# A nanobody against a Thermoleophilia monooxygenase

The target was antibiotic biosynthesis monooxygenase from Thermoleophilia.

Target sequence: MIIVIARFRPHPDRREELVALLAEVQEASRRDDGCLDYGYFSEVVDPTSFIAVEEWRDREALDGHLRQDHVARLVAALPQLGDGRPEIQVHEIASSGPMQVPT

Starting nanobody, numbered sequentially along the chain: QVQLQESGGGLVQAGGSLRLSCAASGTFLGPYLEGWYRQAPGKEREFVAAITSSGTTLYADSVKGRFTISRDNAKNTVYLQMNSLKPEDTAVYYCAVAVISPPLLILWSYWGQGTQVTVSS

The two are predicted to dock like this:
Amino acid sequence: MIIVIARFRPHPDRREELVALLAEVQEASRRDDGCLDYGYFSEVVDPTSFIAVEEWRDREALDGHLRQDHVARLVAALPQLGDGRPEIQVHEIASSGPMQVPT
Amino acid sequence: QVQLQESGGGLVQAGGSLRLSCAASGTFLGPYLEGWYRQAPGKEREFVAAITSSGTTLYADSVKGRFTISRDNAKNTVYLQMNSLKPEDTAVYYCAVAVISPPLLILWSYWGQGTQVTVSS
Repeated sequence: MIIVIARFRPHPDRREELVALLAEVQEASRRDDGCLDYGYFSEVVDPTSFIAVEEWRDREALDGHLRQDHVARLVAALPQLGDGRPEIQVHEIASSGPMQVPT
Repeated sequence: QVQLQESGGGLVQAGGSLRLSCAASGTFLGPYLEGWYRQAPGKEREFVAAITSSGTTLYADSVKGRFTISRDNAKNTVYLQMNSLKPEDTAVYYCAVAVISPPLLILWSYWGQGTQVTVSS
């Protein structure tokens, strides 16, 4: 299982345009093969701080996603709609499960 | 190490045409996006056109129908055919490549030095 965390900011004058594009990419990405979860979020305290949280079945699923046209559209737009370089981390997950609550 | 070299810029009258070229010295592994961006004096850099490794093309609305992006894989070269040029197309045009593959997930990792396009009225 692969977790992708991306952190980025909109250009001050292009926030609405970026959000519209992110909504389209989110919808399309959730349909990509091997997508277990996919979402864009803004920070509650600093709404100019955006985070993507993505969960993929395996490396092959992530690689397939990265070839999709909706990813290419986002990548093409980021130099113009984003402020600065995105910070993207890919985590290979050894184990996962719900948090256990003592009974 | 990949380097990008733009060519084909210059001075042209409004309504004229130019063809920009971007030659890459090297190869990219996995999916990638090759594109053109432009920056006029005192303005933000803007997207012009891009082509994916699979051949899908993307255009900014301001250039649709006038500009065509293409790739010659044998020459490792991307072309931007610019027709019906307007004074507002005057800018420095940058070739860029984004590699879209782990562990090289680096957006817009390679930029050319730019080529000037000047469209006179």

All structures and binding outcomes here were predicted by computation, and none came from an experiment.

## CDR3 and CDR1

Step 1, Ala98Asp in the nanobody's CDR3, was predicted to impair binding relative to the parent (the best design so far, here the starting one). Both side chains only grazed the target's Val75. Aspartate probably paid to shed water beside a nonpolar residue without finding a partner for its charge. The swap was dropped.

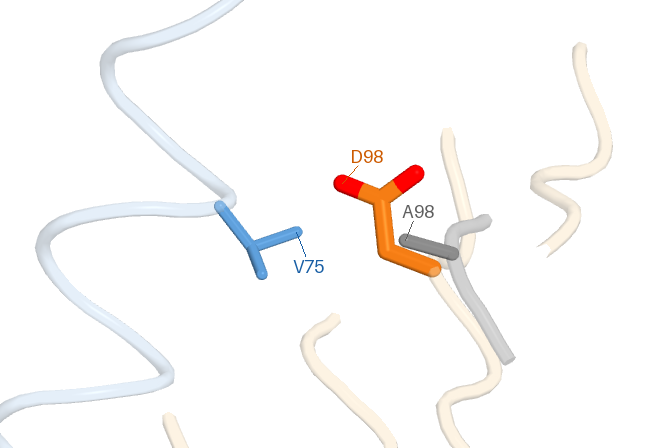
Ala98Asp beside the target's Val75, with the old side chain in gray, the new one in orange and target residues in blue. The close-ups each come from a single predicted structure, whose polar contacts are dashed; the text goes by what most predictions agree on, which may be fewer bonds.

Step 2 combined Leu33Ala, Ser101Thr and Pro102Gly for a predicted loss. In the parent, Leu33 of CDR1 rested on the target's Val75 and Ala76, while Pro102 lay against its Leu66 and Ser101 brushed it. The variant could not be placed reliably, so a loss of hydrophobic surface or loop rigidity was only a possible explanation.

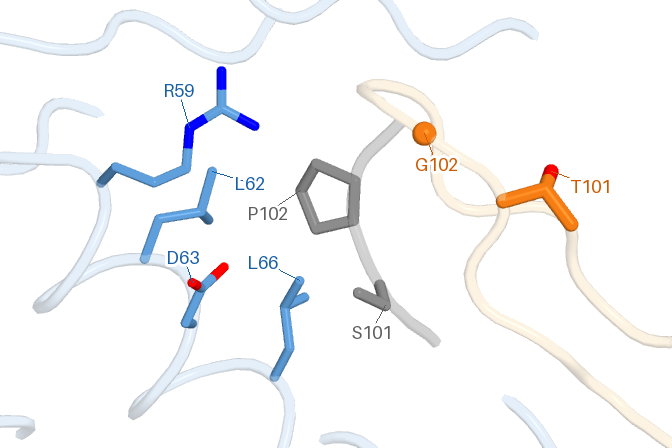
Pro102Gly and Ser101Thr near the target's Asp63 and Leu66, with the variant laid onto the parent's pose.

Step 3, Leu33Pro with Ala98Val, was far inferior by the score. Both positions had faced the target's Val75, and again no trustworthy binding mode emerged. Proline may have distorted the backbone at the end of CDR1, though its effect could not be separated from the valine's.

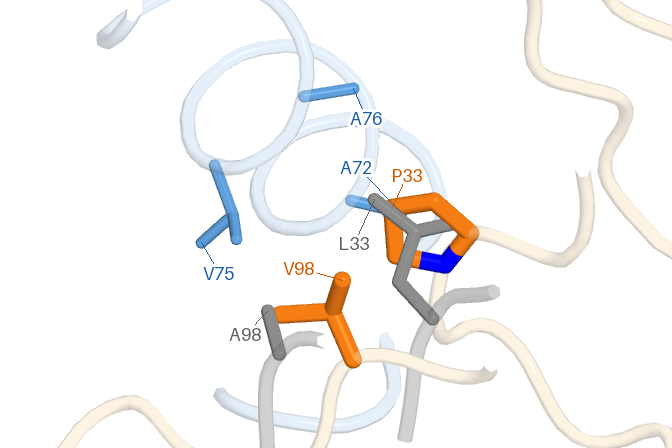
Leu33Pro and Ala98Val with the target's Ala72, Val75 and Ala76.

In step 4, Leu107Ile was predicted to be tolerated. Isoleucine met the target's Val75 and Pro86 just as leucine had, suggesting that either shape suited this nonpolar patch. With nothing gained, the parent stayed.

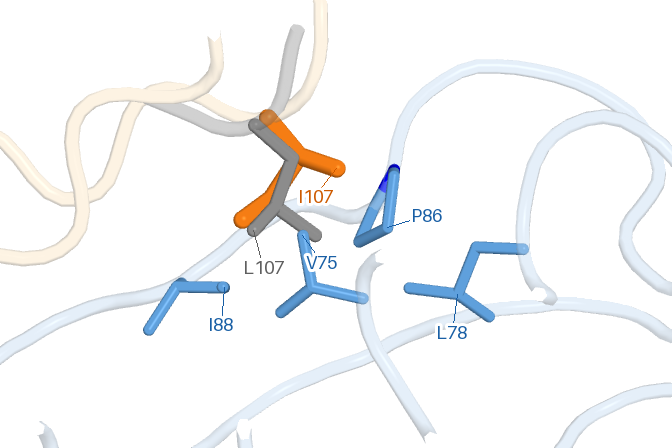
Leu107Ile among the target's Val75, Leu78, Pro86 and Ile88.

Pro102Glu, in step 5, left the modelled interaction about as strong as before and was not kept. Proline's contact with the target's Leu66 disappeared, and glutamate found no lasting partner, so that contact seemed to be worth little.

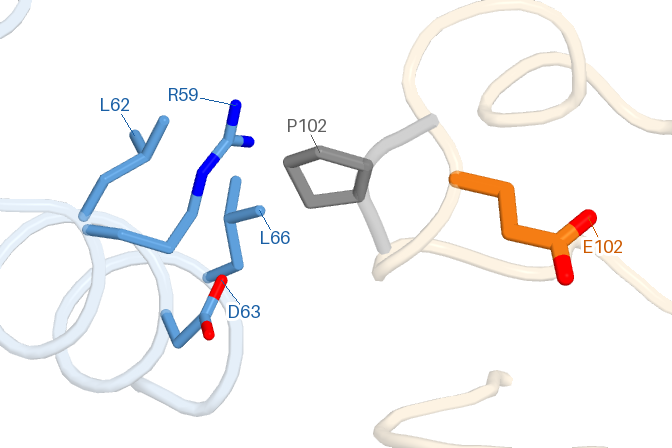
Pro102Glu near the target's Arg59, Leu62, Asp63 and Leu66.

## Around CDR2

Step 6 paired Leu58Val with Pro102Asp and was predicted to be damaging. The binder's Leu58 had lain across the target's Ala72 and Arg73, but the variant's placement was too uncertain to read. Since position 102 had just accepted an acid, the shorter valine was the likelier cause, though it was not tested alone.

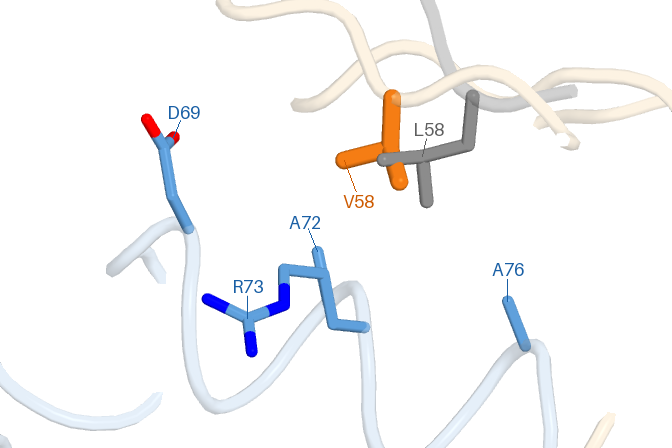
Leu58Val facing the target's Asp69, Ala72, Arg73 and Ala76.

Step 7, Thr56Asn, made no real difference to predicted binding. Asparagine, another small hydrogen-bond donor, reproduced threonine's bond and close contact with the target's Asp69. The starting design remained the parent.

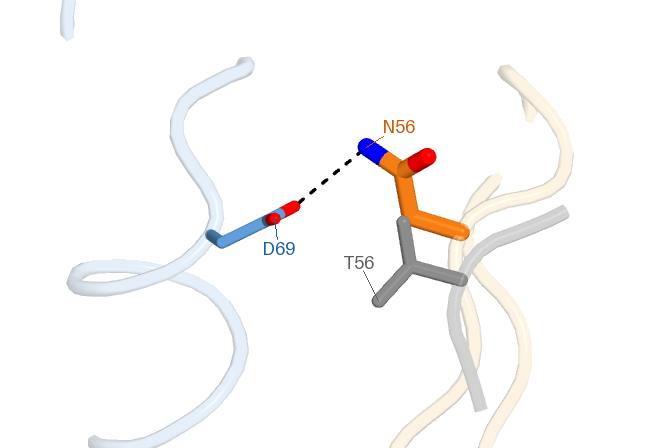
Thr56Asn next to the target's Asp69.

## The later part of CDR3

With Trp108Asp in step 8, the modelled interaction got stronger. Tryptophan had covered the target's Val75, Ala76 and Pro79 and hydrogen-bonded to the Val75 backbone. Aspartate instead formed a salt bridge with the target's Arg85, and the nanobody shifted. Its Tyr32 now bonded to the backbone of the target's Leu66 and Ala72, while its Pro31 left Arg67 and its Ile100 left Val75.

The charge pair and the new seating apparently outweighed a large aromatic contact. This variant became the parent.

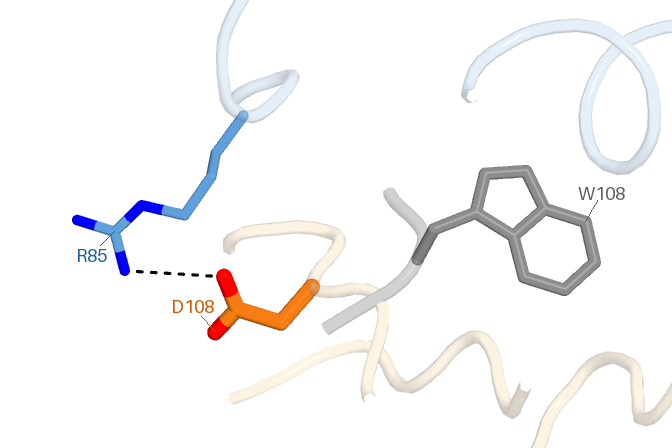
Trp108Asp and the target's Arg85, with the old binder laid onto the new pose.

Step 9, Ala98Ile plus Ile106Thr, brought a predicted gain, and both swaps were carried forward. Isoleucine at 98 reached the target's Val75 and Pro79, where alanine had hardly touched Val75. Threonine at 106 kept the old contact with the target's Arg85, added a hydrogen bond to it and touched Glu87. The binder's Leu107 also reached the target's Ile88, although Tyr37 left Pro79. Each swap matched its surroundings, one nonpolar and one polar, so either could have helped.

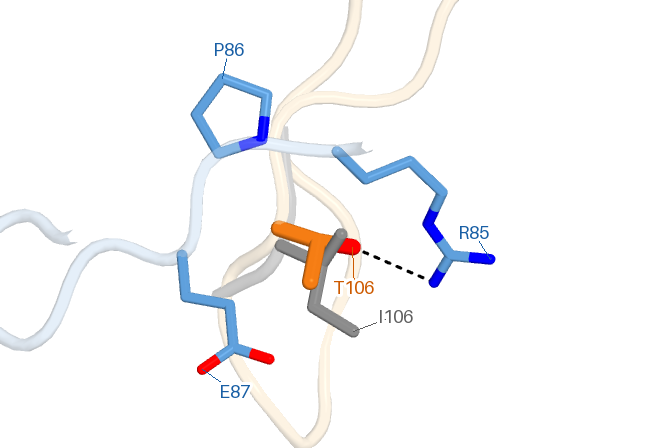
Ile106Thr beside the target's Arg85, Pro86 and Glu87.

## Contacts across the three CDRs

Step 10 introduced Thr52Tyr, Leu58Phe and Leu107Trp, and the predicted loss was large. All three touched more of the target than before: Tyr52 reached Leu66 and Arg67, Phe58 added Asp69, and Trp107 added Leu74, Val75 and Leu78. However, the binder's Tyr32 lost its bond to the target's Leu66 backbone, to which Tyr52 now bonded. The rings may have crowded an interface that already fitted, and none was kept.

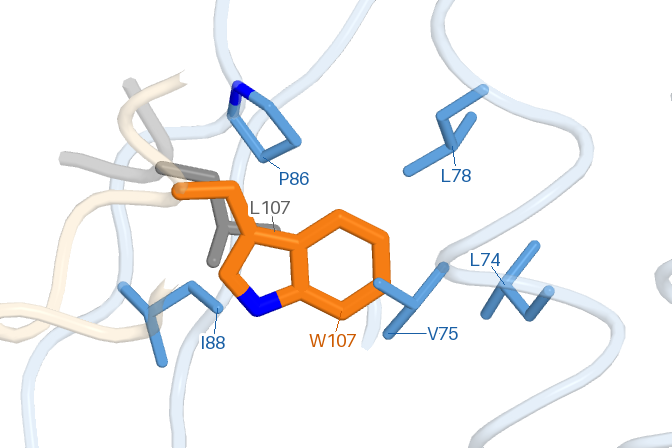
Leu107Trp among the target's Leu74, Val75, Leu78, Pro86 and Ile88.

Step 11, Ile98Trp with Leu104Lys, was inferior by the score. Tryptophan met the same target residues as isoleucine, Val75 and Pro79, while lysine lay against the target's Gln89 without the backbone hydrogen bond that leucine had made. The main-chain bonds from the binder's Leu105 and Leu107 to the target's Ile88 and Pro86 also vanished. Losing that strand-like pairing plausibly explained the result, whichever swap disturbed it.

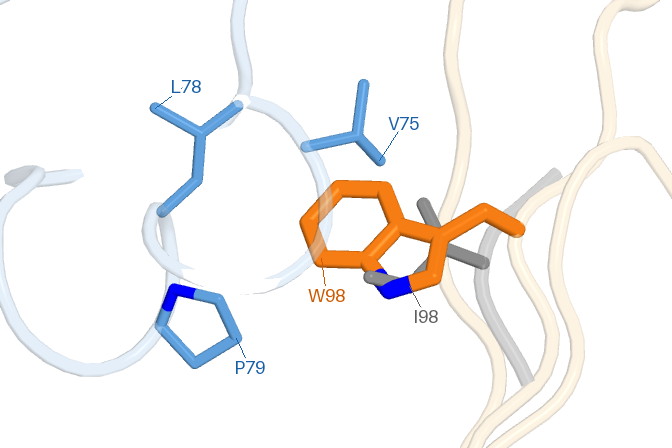
Ile98Trp against the target's Val75, Leu78 and Pro79.

The modelled interaction got weaker in step 12, with Thr56Gly, Leu58Val and Asp108Asn. Glycine gave up threonine's contact with the target's Asp69 and its bond to the Arg67 backbone. Valine still reached the target's Arg73 but no longer Ala72. Asparagine reduced the Arg85 salt bridge to a hydrogen bond, and the binder's Thr106 lost its own bond to that arginine. Any of these could have contributed.

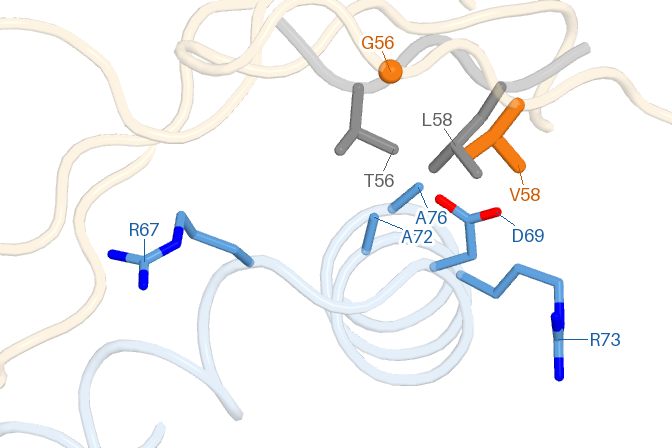
Leu58Val and Thr56Gly near the target's Arg67, Asp69, Ala72 and Arg73.

Step 13, Tyr32Phe, Ile98Thr and Thr106Ile together, was predicted to impair binding. Phenylalanine stayed against the target's Leu66 and Val75 but, lacking a hydroxyl, made neither of tyrosine's hydrogen bonds. Thr98 fell short of the target's Pro79, and Ile106 could not bond to Arg85. Polar and nonpolar groups seemed better placed in the parent, which was retained.

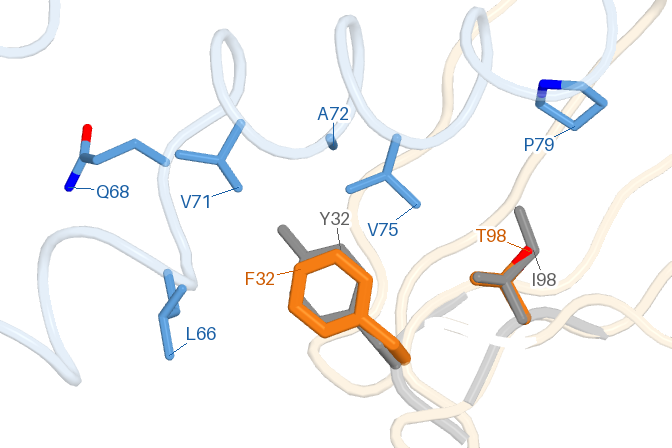
Tyr32Phe and Ile98Thr with the target's Leu66, Val71, Ala72, Val75 and Pro79.

Step 14 made Leu33Phe, Leu58Asn and Leu107Phe, a set predicted to be severely damaging. The three leucines had contacted the target at Ala76, at Ala72 and Arg73, and at Pro86 and Ile88, respectively. No dependable complex was obtained, so contacts could not show which replacement mattered.

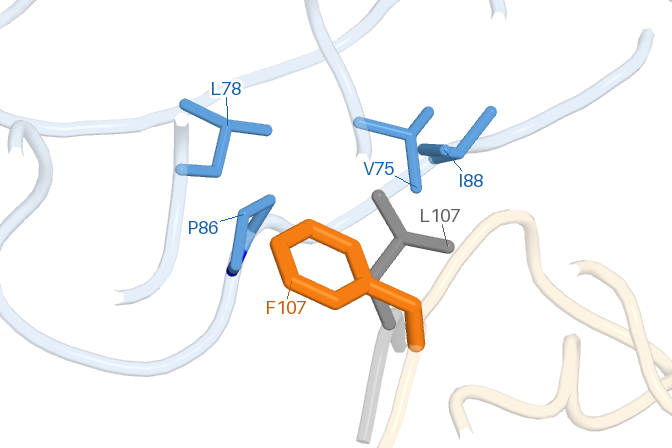
Leu107Phe near the target's Val75, Pro86 and Ile88, with the variant laid onto the parent's pose.

## The CDR3 loop and its neighbours

Step 15, Ser53Asp, Pro102Asp and Leu105Pro, was predicted to be advantageous and supplied the next parent. Asp53 formed a salt bridge with the target's Arg67 where serine had had no stable contact, and position 102 stayed unengaged. Pro105 gave up leucine's main-chain bond to the target's Ile88 but nestled against Leu66, Ile88 and Val90.

There were apparent costs: the binder's Tyr32 lost its bond to the target's Leu66, and its Glu44 approached the like-charged Asp13 of the target. The new charge pair or a stiffer loop may have compensated.

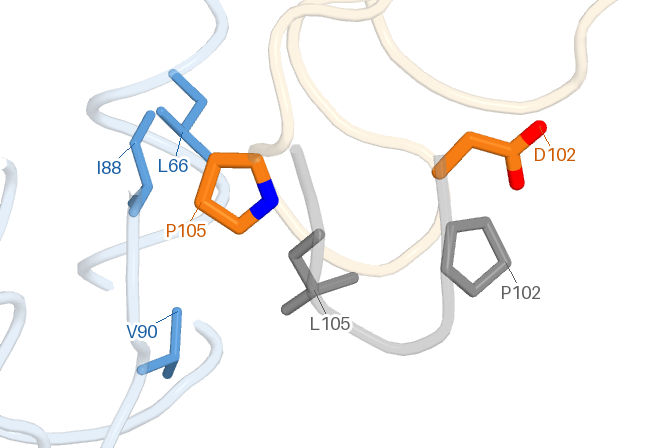
Leu105Pro and Pro102Asp with the target's Leu66, Ile88 and Val90, the old binder laid onto the new pose.

Pro31Val, Ile100Phe and Ser109Val, in step 16, were predicted to improve binding, and all three were kept. The nanobody shifted again. Val31 abandoned proline's contacts with the target's Leu66 and Arg67, position 100 moved from Leu66 and Val75 to Ile88, and Val109 reached Pro79, which serine had not engaged.

The binder's Tyr32 recovered hydrogen bonds to the target's Leu66 and Ala72, and Glu44 moved away from Asp13, while the Asp53 salt bridge was lost. The benefit may have come from this reseating as much as from any one side chain.

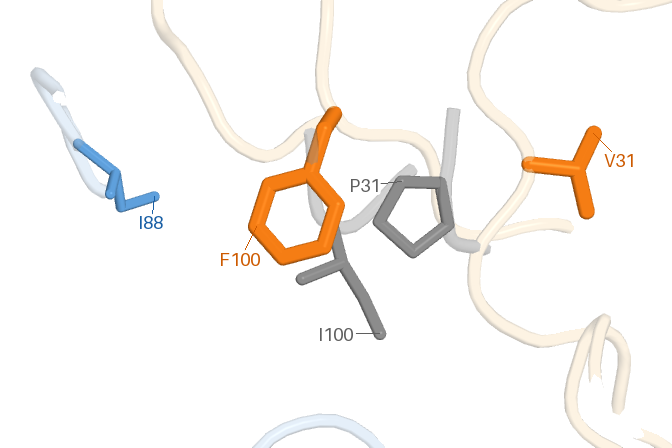
Ile100Phe and Pro31Val with the target's Ile88, the old binder laid onto the new pose.

In step 17, Leu33Asn, Pro105Arg and Val109Trp made the modelled interaction much weaker. Asn33 lost leucine's contact with the target's Ala76. Arg105 paired with the target's Asp63 but sat near its like-charged Arg59 and lacked the main-chain bond to Ile88 that proline made in the parent. Trp109 spread from the target's Pro79 onto Leu78, Arg85 and Pro86. The binder moved and Tyr32 lost both hydrogen bonds, which the added contacts apparently could not offset.

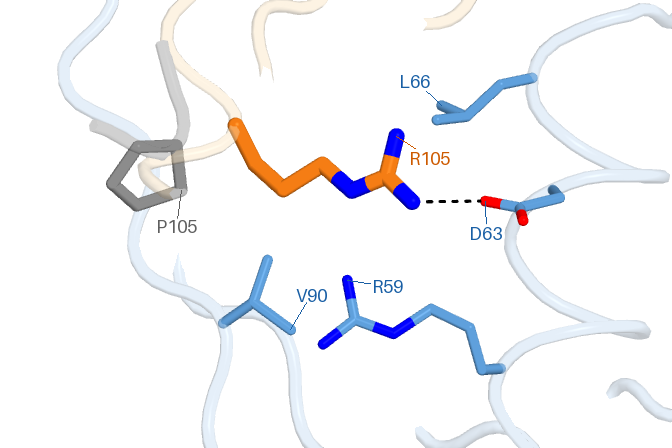
Pro105Arg among the target's Arg59, Asp63, Leu66 and Val90, with the old binder laid onto the new pose.

Step 18, Leu58Thr with Asp108Gly, produced a large predicted loss and was discarded. Threonine only skimmed the target's Ala72 and Arg73, and glycine could form no salt bridge with Arg85. The binder's Thr106 and Tyr32 also lost their bonds to the target's Arg85 and Ala72. Two separate anchors seemed to have loosened at once.

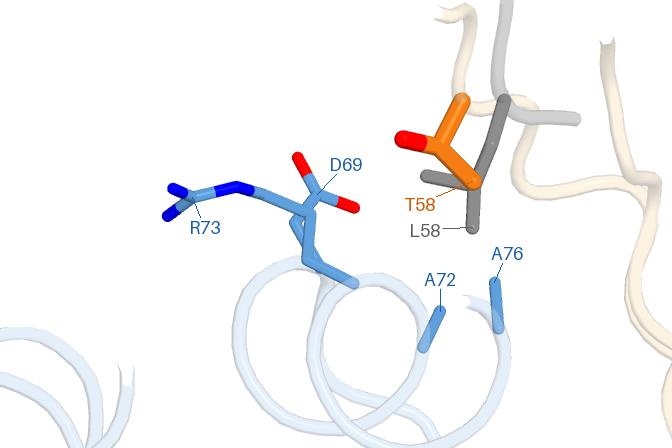
Leu58Thr facing the target's Asp69, Ala72, Arg73 and Ala76.

## The whole interface

The best design came from step 16 and carried Pro31Val, Ser53Asp, Ala98Ile, Ile100Phe, Pro102Asp, Leu105Pro, Ile106Thr, Trp108Asp and Ser109Val. It was far superior to the start by the score, and its interface was predicted with confidence.

Final sequence: QVQLQESGGGLVQAGGSLRLSCAASGTFLGVYLEGWYRQAPGKEREFVAAITDSGTTLYADSVKGRFTISRDNAKNTVYLQMNSLKPEDTAVYYCAVIVFSDPLPTLDVYWGQGTQVTVSS

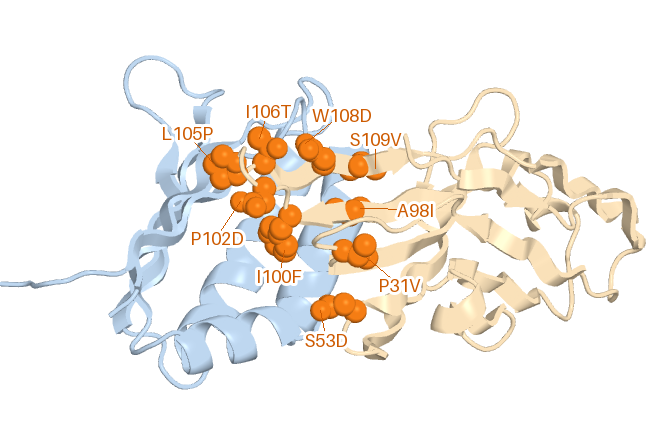
The final complex, with the target in pale blue, the binder in pale orange and side chains that differ from the start as orange spheres.

The predictions favored polar partners for the target's Arg85: an aspartate at binder position 108, the only swap to give a gain alone, and a threonine at 106. Beside them, the binder's Pro105 and Leu107 paired main chain to main chain with the target's Ile88 and Pro86, and Phe100 covered Ile88. Tyrosine was favored at 32, where it could bond to the backbone of the target's Leu66 and Ala72.

On the target's helical surface, the predictions favored medium-sized aliphatic side chains: Leu33 on Ala76, Leu58 on Ala72 and Arg73, Ile98 on Val75 and Pro79, and Val109 on Pro79. The nanobody's framework completed this face, with Tyr37, Phe47 and Trp111 around the target's Ala76 and Pro79, and Glu44 paired with its Arg14. Binder position 102 accepted an acid, and in the starting design 56 accepted asparagine and 107 isoleucine.

The predictions disfavored an acid at 98, removing the charge at 108, replacing Leu33 or Leu58, and adding large rings at 52, 98, 107 or 109. Apart from the acid at 98, those warnings came from combined swaps and were less certain for any single position. Extra bulk tended to fare poorly when it came at the expense of the Tyr32 hydrogen bonds or the CDR3 main-chain pairing.